# Mutating a minibinder against Septicolysin

The target is bacterial Septicolysin.

Target sequence: MKLAEALIERSDLQKRLSLLEGRLKRSSRVQEGDEPPESPRYLLTELDVLSKSLEDLIRRINRTNVLTAINRESLADLIVRRDGIAKKKGILMNVIESASVTPERYSQAEVRYLNTISVPDLQKQFDALAREYRLLDTQIQRQNWITELLE

Starting binder: MTFKEIVFAAYRYMKSLVAQGVSISDAYARMRAELERLRARSGDPEEQENVDDVLELMDQLFGPLAEEDREQAAAQ

Predicted complex (target, then binder):
């Protein structure tokens, strides 16, 4: 299967595990004299099967990401760079919001509040990171379409 | 429809469009429109939640322009 399909399958397995947790919780306790909606033993067996399938899939995805070469880097390296850019973008967005919401002038109480950094310059830096993120993420997405998932 | 049925149908639809020469960006936009139509016509809250979860995943995997534009708009 392609790496893109494997990433979808990983998300499906994670969703099924989340739903299975709910099923286990509903069957973990009953009123005296009642039976659980589903067999807890059966649900625990399914948990083992799904957990093993997810672990094997994650191992194959990680192996594929590390072994896929792109211009002297790996696909794993590109993902790390993209995620680093995303984190920096998020920090800059929060700083821009903080600097933009507070009034620039001091109150009538003689306390002055001044911007210590240029909000327009921060916005330019954010916009540059957003462009870099988009280019890198597009490259990763295209690679996911063509790369075969390794054993 | 389950999460699995919806997400793999969406992926297969995108793959078919890309195979016909549609760009990944345009294939994503068409797939997204079909999911929104499914959501709108669904009378089942669980199916609607599954569509929303699929939309979130597909945006993360295949929506670089939509994700980027949405993040930039939120920053302003």
């Amino acid at each position: 299967m392609k790496l893109a399909e494997a990433l979808i399958e990983r998300s499906d397995l994670q969703k099924r595990l989340s739903l299975l947790e709910g099923r286990l919780k509903r069957s973990s306790r009953v009123q005296e004299g009642d039976e659980p909606p589903e067999s807890p033993r059966y649900l625990l067996t399914e948990l083992d099967v799904l957990s093993k399938s997810l672990e094997d899939l994650i191992r194959r995805i990680n192996r594929t990401n590390v072994l896929t070469a792109i211009n002297r880097e790996s696909l794993a390296d590109l993902i790390v760079r993209r995620d680093g850019i995303a984190k920096k973008k998020g920090i800059l967005m929060n700083v821009i919001e903080s600097a933009s919401v507070t009034p620039e002038r001091y109150s009538q109480a003689e306390v002055r509040y001044l911007n210590t950094i240029s909000v327009p310059d921060l916005q330019k830096q954010f916009d540059a990171l957003a462009r870099e993120y988009r280019l890198l993420d597009t490259q990763i997405q295209r690679q996911n379409w063509i790369t075969e998932l390794l054993e | 429809m389950t999460f699995k049925e919806i997400v793999f149908a969406a992926y297969r639809y995108m793959k078919s469009l890309v195979a016909q020469g549609v760009s990944i960006s345009d294939a994503y936009a068409r797939m997204r429109a079909e999911l929104e139509r499914l959501r709108a016509r669904s009378g089942d809250p669980e199916e609607q939640e599954n569509v929303d979860d699929v939309l979130e995943l597909m945006d993360q995997l295949f929506g670089p322009l939509a994700e980027e534009d949405r993040e930039q708009a939120a920053a302003q």

All structures and binding outcomes here are computed, and none is measured.

## Trial 1: L57M/L61F/D69E

Q: What does L57M/L61F/D69E do in the binder's third helix?

A: Predicted affinity is far lower, so the starting design remains the baseline. Binder L57 originally rests against target S11, and L61 against target L7 and I8, while D69 has no stable contact. The variant cannot be placed reliably. Reshaping both leucines may spoil the fit, but no mutation is isolated.

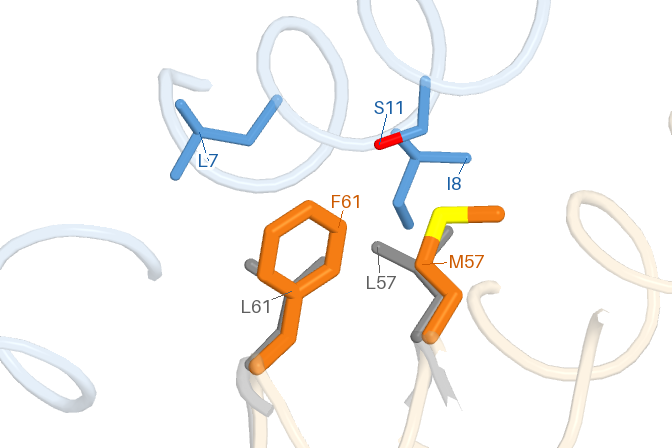
L61F and L57M overlaid on the earlier pose near target L7, I8 and S11, with old side chains gray, new ones orange and target residues blue. Throughout, dashed lines are the polar contacts of just the one model drawn; the text counts only contacts that most of the models share.

## Trial 2: V18I/E34A

Q: How does V18I/E34A, in the first and second helices, fare?

A: It scores below the baseline and is dropped. Neither position steadily touches the target before or after, so the effect seems indirect. The binder shifts: its Y11 gains a hydrogen bond to target E5, but Y11, M14 and L57 lose their packing against target I8, W145 and S11, respectively.

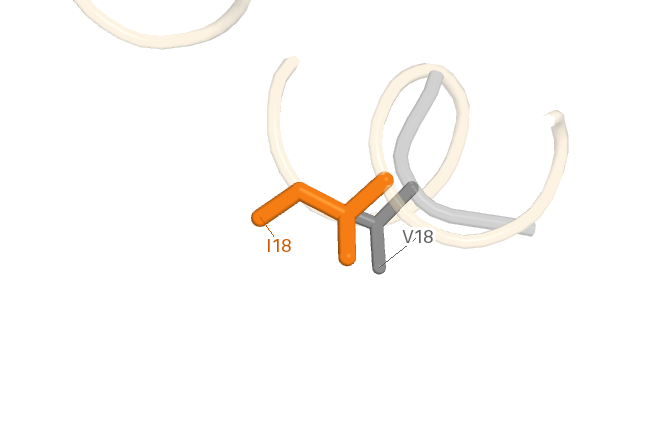
V18I, with the old binder overlaid on the new pose and no target residue close enough to draw.

## Trial 3: L57A/A75G

Q: What happens when L57A/A75G trims two third-helix side chains?

A: The modelled interaction gets weaker, and the baseline stays. Alanine hardly reaches target S11, the pose moves, and binder P64 loses contact with target Q141. Position 75 has no stable target contact, making the missing leucine the likelier cause.

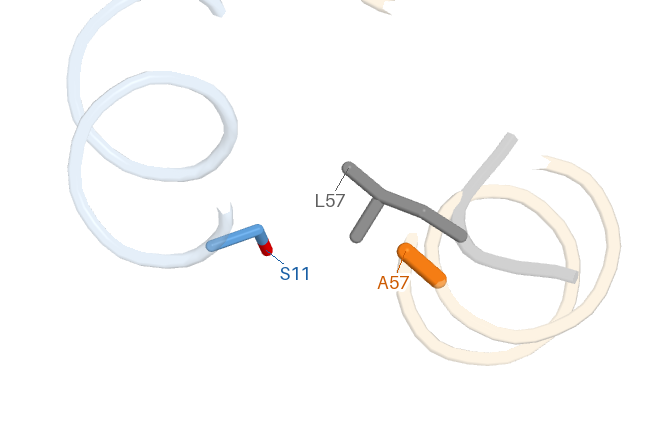
L57A beside target S11.

## Trial 4: L57E/P64Q/A75G

Q: How does the third helix respond to L57E/P64Q/A75G?

A: The predicted effect is strongly positive, and this becomes the baseline. Binder E57 replaces packing against target S11 with a hydrogen bond. Where P64 lay against target Q141, Q64 also reaches target D137, and binder G63 and Q64 both gain backbone hydrogen bonds to Q141. Removing proline may let the backbone settle there, though this trial alone cannot assign credit.

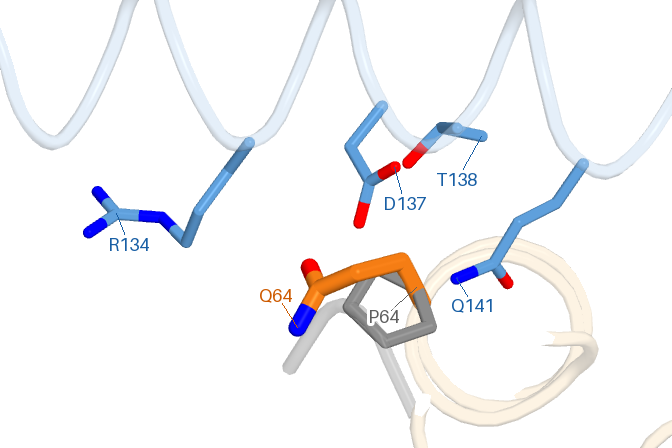
P64Q with target R134, D137, T138 and Q141.

## Trial 5: E57L

Q: What if E57L alone restores the binder's leucine?

A: Predicted affinity is higher, and the mutation is kept. Leucine gives up the hydrogen bond but nestles against target I8 and S11, suggesting that nonpolar packing is worth more here. The previous gain therefore appears to come from P64Q/A75G.

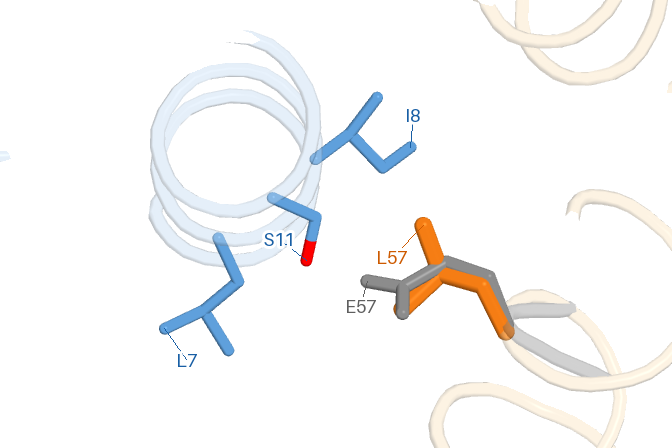
E57L with target L7, I8 and S11.

## Trial 6: L65Y

Q: What comes of placing tyrosine in the third helix with L65Y?

A: The variant scores far below the baseline and is discarded. Binder L65 lies against target Q141 and R142, with a backbone hydrogen bond to Q141. Tyrosine leaves no dependable pose, so blaming its bulk or its hydroxyl remains a guess.

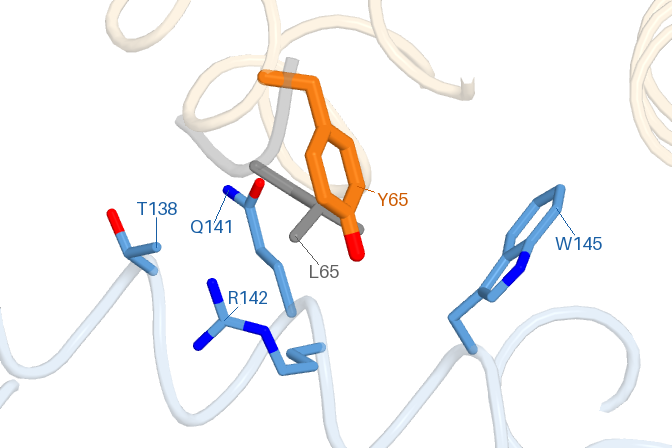
L65Y overlaid on the earlier pose near target T138, Q141, R142 and W145.

## Trial 7: M14W/L57F

Q: M14W/L57F adds aromatic rings to the first and third helices. What follows?

A: The modelled interaction gets much weaker, and neither is kept. In the baseline, binder M14 meets target W145, and L57 meets target I8 and S11. The variant's placement is uncertain; either larger side chain could crowd an occupied spot.

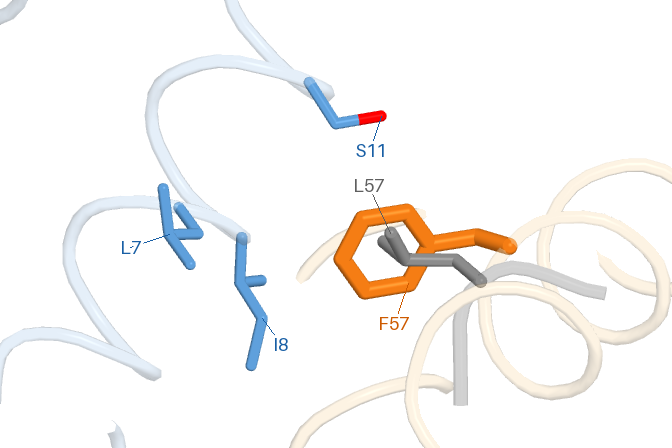
L57F with target L7, I8 and S11.

## Trial 8: G75A

Q: What does G75A, restoring alanine near the binder's C-terminus, do?

A: Predicted affinity is about the same, so the baseline keeps glycine. Neither residue has a lasting target contact. This points to P64Q as the source of the gain in trial 4.

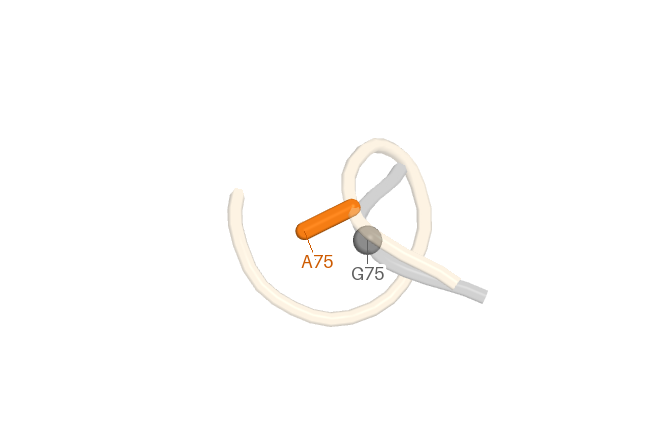
G75A, with no target residue close enough to draw.

## Trial 9: F62Y

Q: F62Y adds a hydroxyl to a third-helix ring. How does it score?

A: Far below the baseline, which stands. Binder F62 touches target A4, I8 and W145, whereas tyrosine loses I8. Binder V18 also parts from target W145, Q64 from target D137, and G63 loses its backbone hydrogen bond to target Q141. A polar group probably sits poorly on this nonpolar patch.

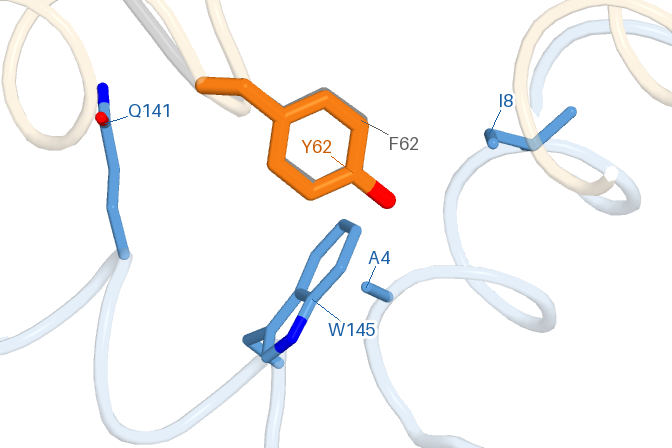
F62Y with target A4, I8, Q141 and W145.

## Trial 10: D53Q/L65V

Q: What is the effect of D53Q/L65V in the third helix?

A: The predicted effect is strongly negative, and both are dropped. Binder D53's salt bridge to target K15 becomes a hydrogen bond, while V65 retains leucine's contacts with target Q141 and R142. Lost charge pairing is a plausible cause, but valine's low helix propensity could also contribute.

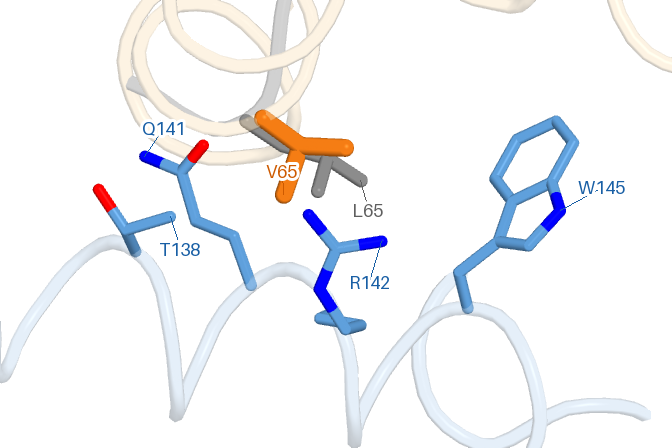
L65V with target T138, Q141, R142 and W145.

## Trial 11: V7A/K15V

Q: How does V7A/K15V in the binder's first helix fare?

A: The modelled interaction gets stronger, giving a new baseline. Binder K15 only grazed target E5 and W145; valine settles against W145, whose ring plausibly suits a nonpolar neighbour. Binder A7 largely withdraws from target I8, and Q64 stops packing against target Q141. Meanwhile binder F3 gains contact with target S11, F8 with target E5, and K4 forms a salt bridge with target E9. Either mutation could be responsible.

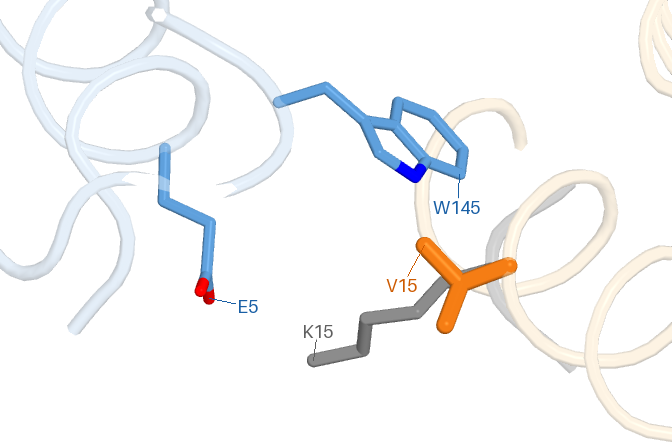
Binder K15V with target E5 and W145.

## Trial 12: F8R/L61P/F62Y

Q: What does F8R/L61P/F62Y do across the first and third helices?

A: Predicted affinity is far lower, and the baseline holds. Binder F8 had covered target E5, I8 and E9, L61 target L7 and I8, and F62 target A4 and W145. No reliable pose emerges for the variant. F62Y was already costly alone; proline may also distort the helix, and arginine removes an aromatic surface.

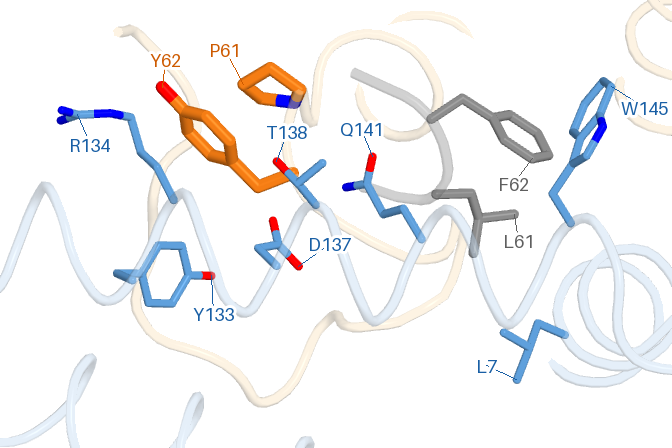
F62Y and L61P overlaid on the earlier pose, with target residues including L7, Q141 and W145.

## Trial 13: F62A/Q64P

Q: Where does F62A/Q64P leave the third helix?

A: It scores about level with the baseline and is not adopted. Binder A62 keeps target W145 but loses A4, and P64 retains only target T138. Binder M58 and L61 now engage W145 as M14 and V18 leave it. This repacking may offset the losses.

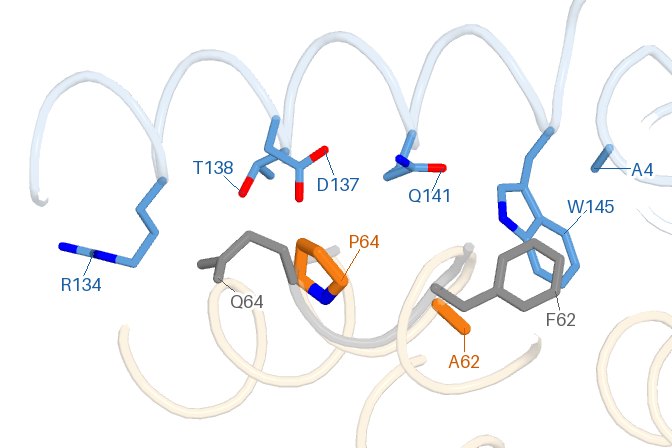
Q64P and F62A with target A4, R134, D137, T138, Q141 and W145.

## Trial 14: L65F

Q: What happens when L65F puts phenylalanine in the third helix?

A: The predicted effect is roughly neutral, so leucine stays. Binder F65 still meets target Q141 and R142 and adds W145, but loses the backbone hydrogen bond to Q141. Since a ring fits, tyrosine's hydroxyl may explain trial 6, although that baseline differed.

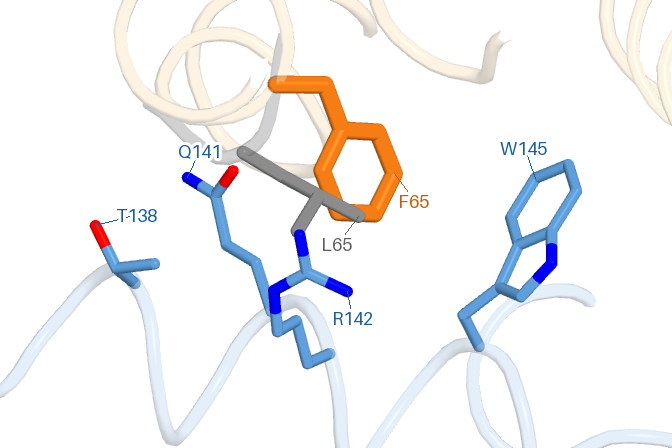
L65F with target T138, Q141, R142 and W145.

## Trial 15: L57F/L61I/L65M

Q: L57F/L61I/L65M swaps three third-helix leucines for other nonpolar residues. What results?

A: The modelled interaction gets much weaker, and the leucines remain. Binder F57 adds contact with target L7 and M65 with target W145, but I61 merely brushes target L7 and I8, where leucine packed. Binder F8 also loses target E9. Shape at position 61 may matter, though the mutations are not separated.

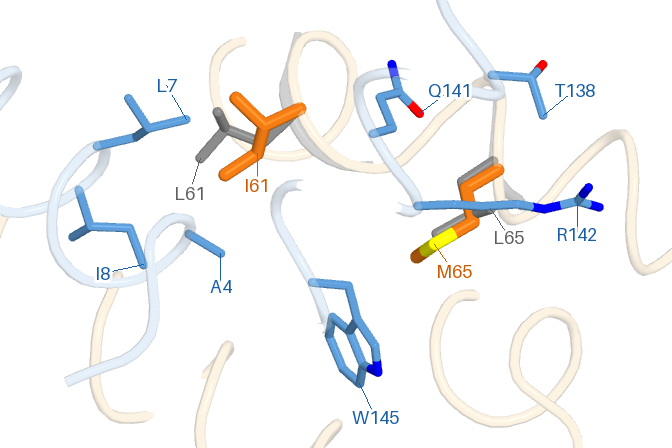
L65M and L61I with target residues including L7, I8, Q141, R142 and W145.

## Trial 16: F62E

Q: How does F62E, placing glutamate in the third helix, fare?

A: It scores far below the baseline and is dropped. Binder F62 rests against target A4 and W145, while the variant has no trustworthy placement. Alanine was tolerated alongside Q64P, so burying a charge is a likelier problem than losing the ring.

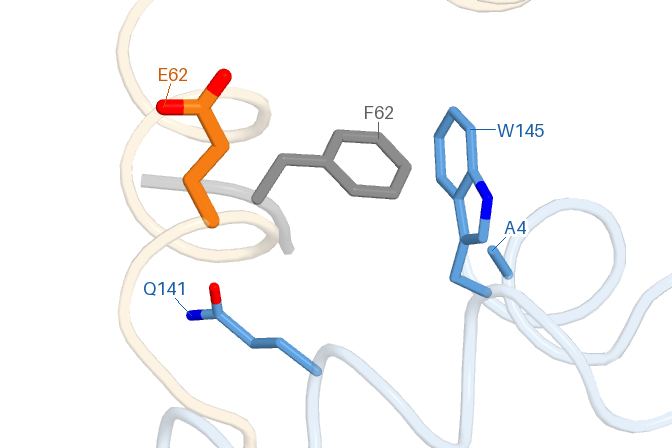
F62E overlaid on the earlier pose near target A4, Q141 and W145.

## The resulting design: V7A/K15V/P64Q/A75G

The best design comes from trial 11. Its predicted affinity is far higher than the starting binder's, and its interface is modelled with confidence.

Final binder: MTFKEIAFAAYRYMVSLVAQGVSISDAYARMRAELERLRARSGDPEEQENVDDVLELMDQLFGQLAEEDREQAAGQ

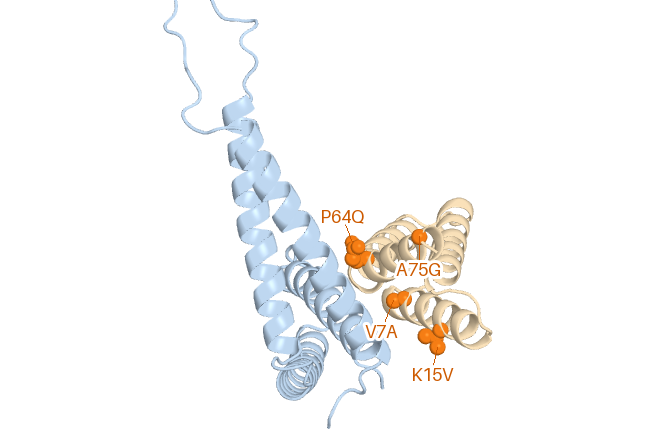
The whole final complex, with the target pale blue, the binder pale orange and side chains that differ from the start as orange spheres.

## What Septicolysin wants from a binder

The predictions favor nonpolar cover for target A4, L7, I8 and W145. Binder F8, Y11, L57, L61 and F62 supply much of it, with M14, V15 and V18 gathered around W145. Leucine is the preferred residue tried at binder position 57, and valine at 15 is favored together with alanine at 7.

Around this patch, the favored design pairs binder D53 with target K15 and binder K4 with target E9. Binder Q60, Q64 and L65 make backbone hydrogen bonds to target Q141. Glutamine appears preferable to proline at 64 while F62 is present, and position 65 accepts leucine or phenylalanine.

The predictions argue against tyrosine at binder positions 62 and 65, and against glutamate at 62. With less certainty, because the mutations came in groups, they also disfavor replacing L61, removing D53's charge, and putting alanine or phenylalanine at 57.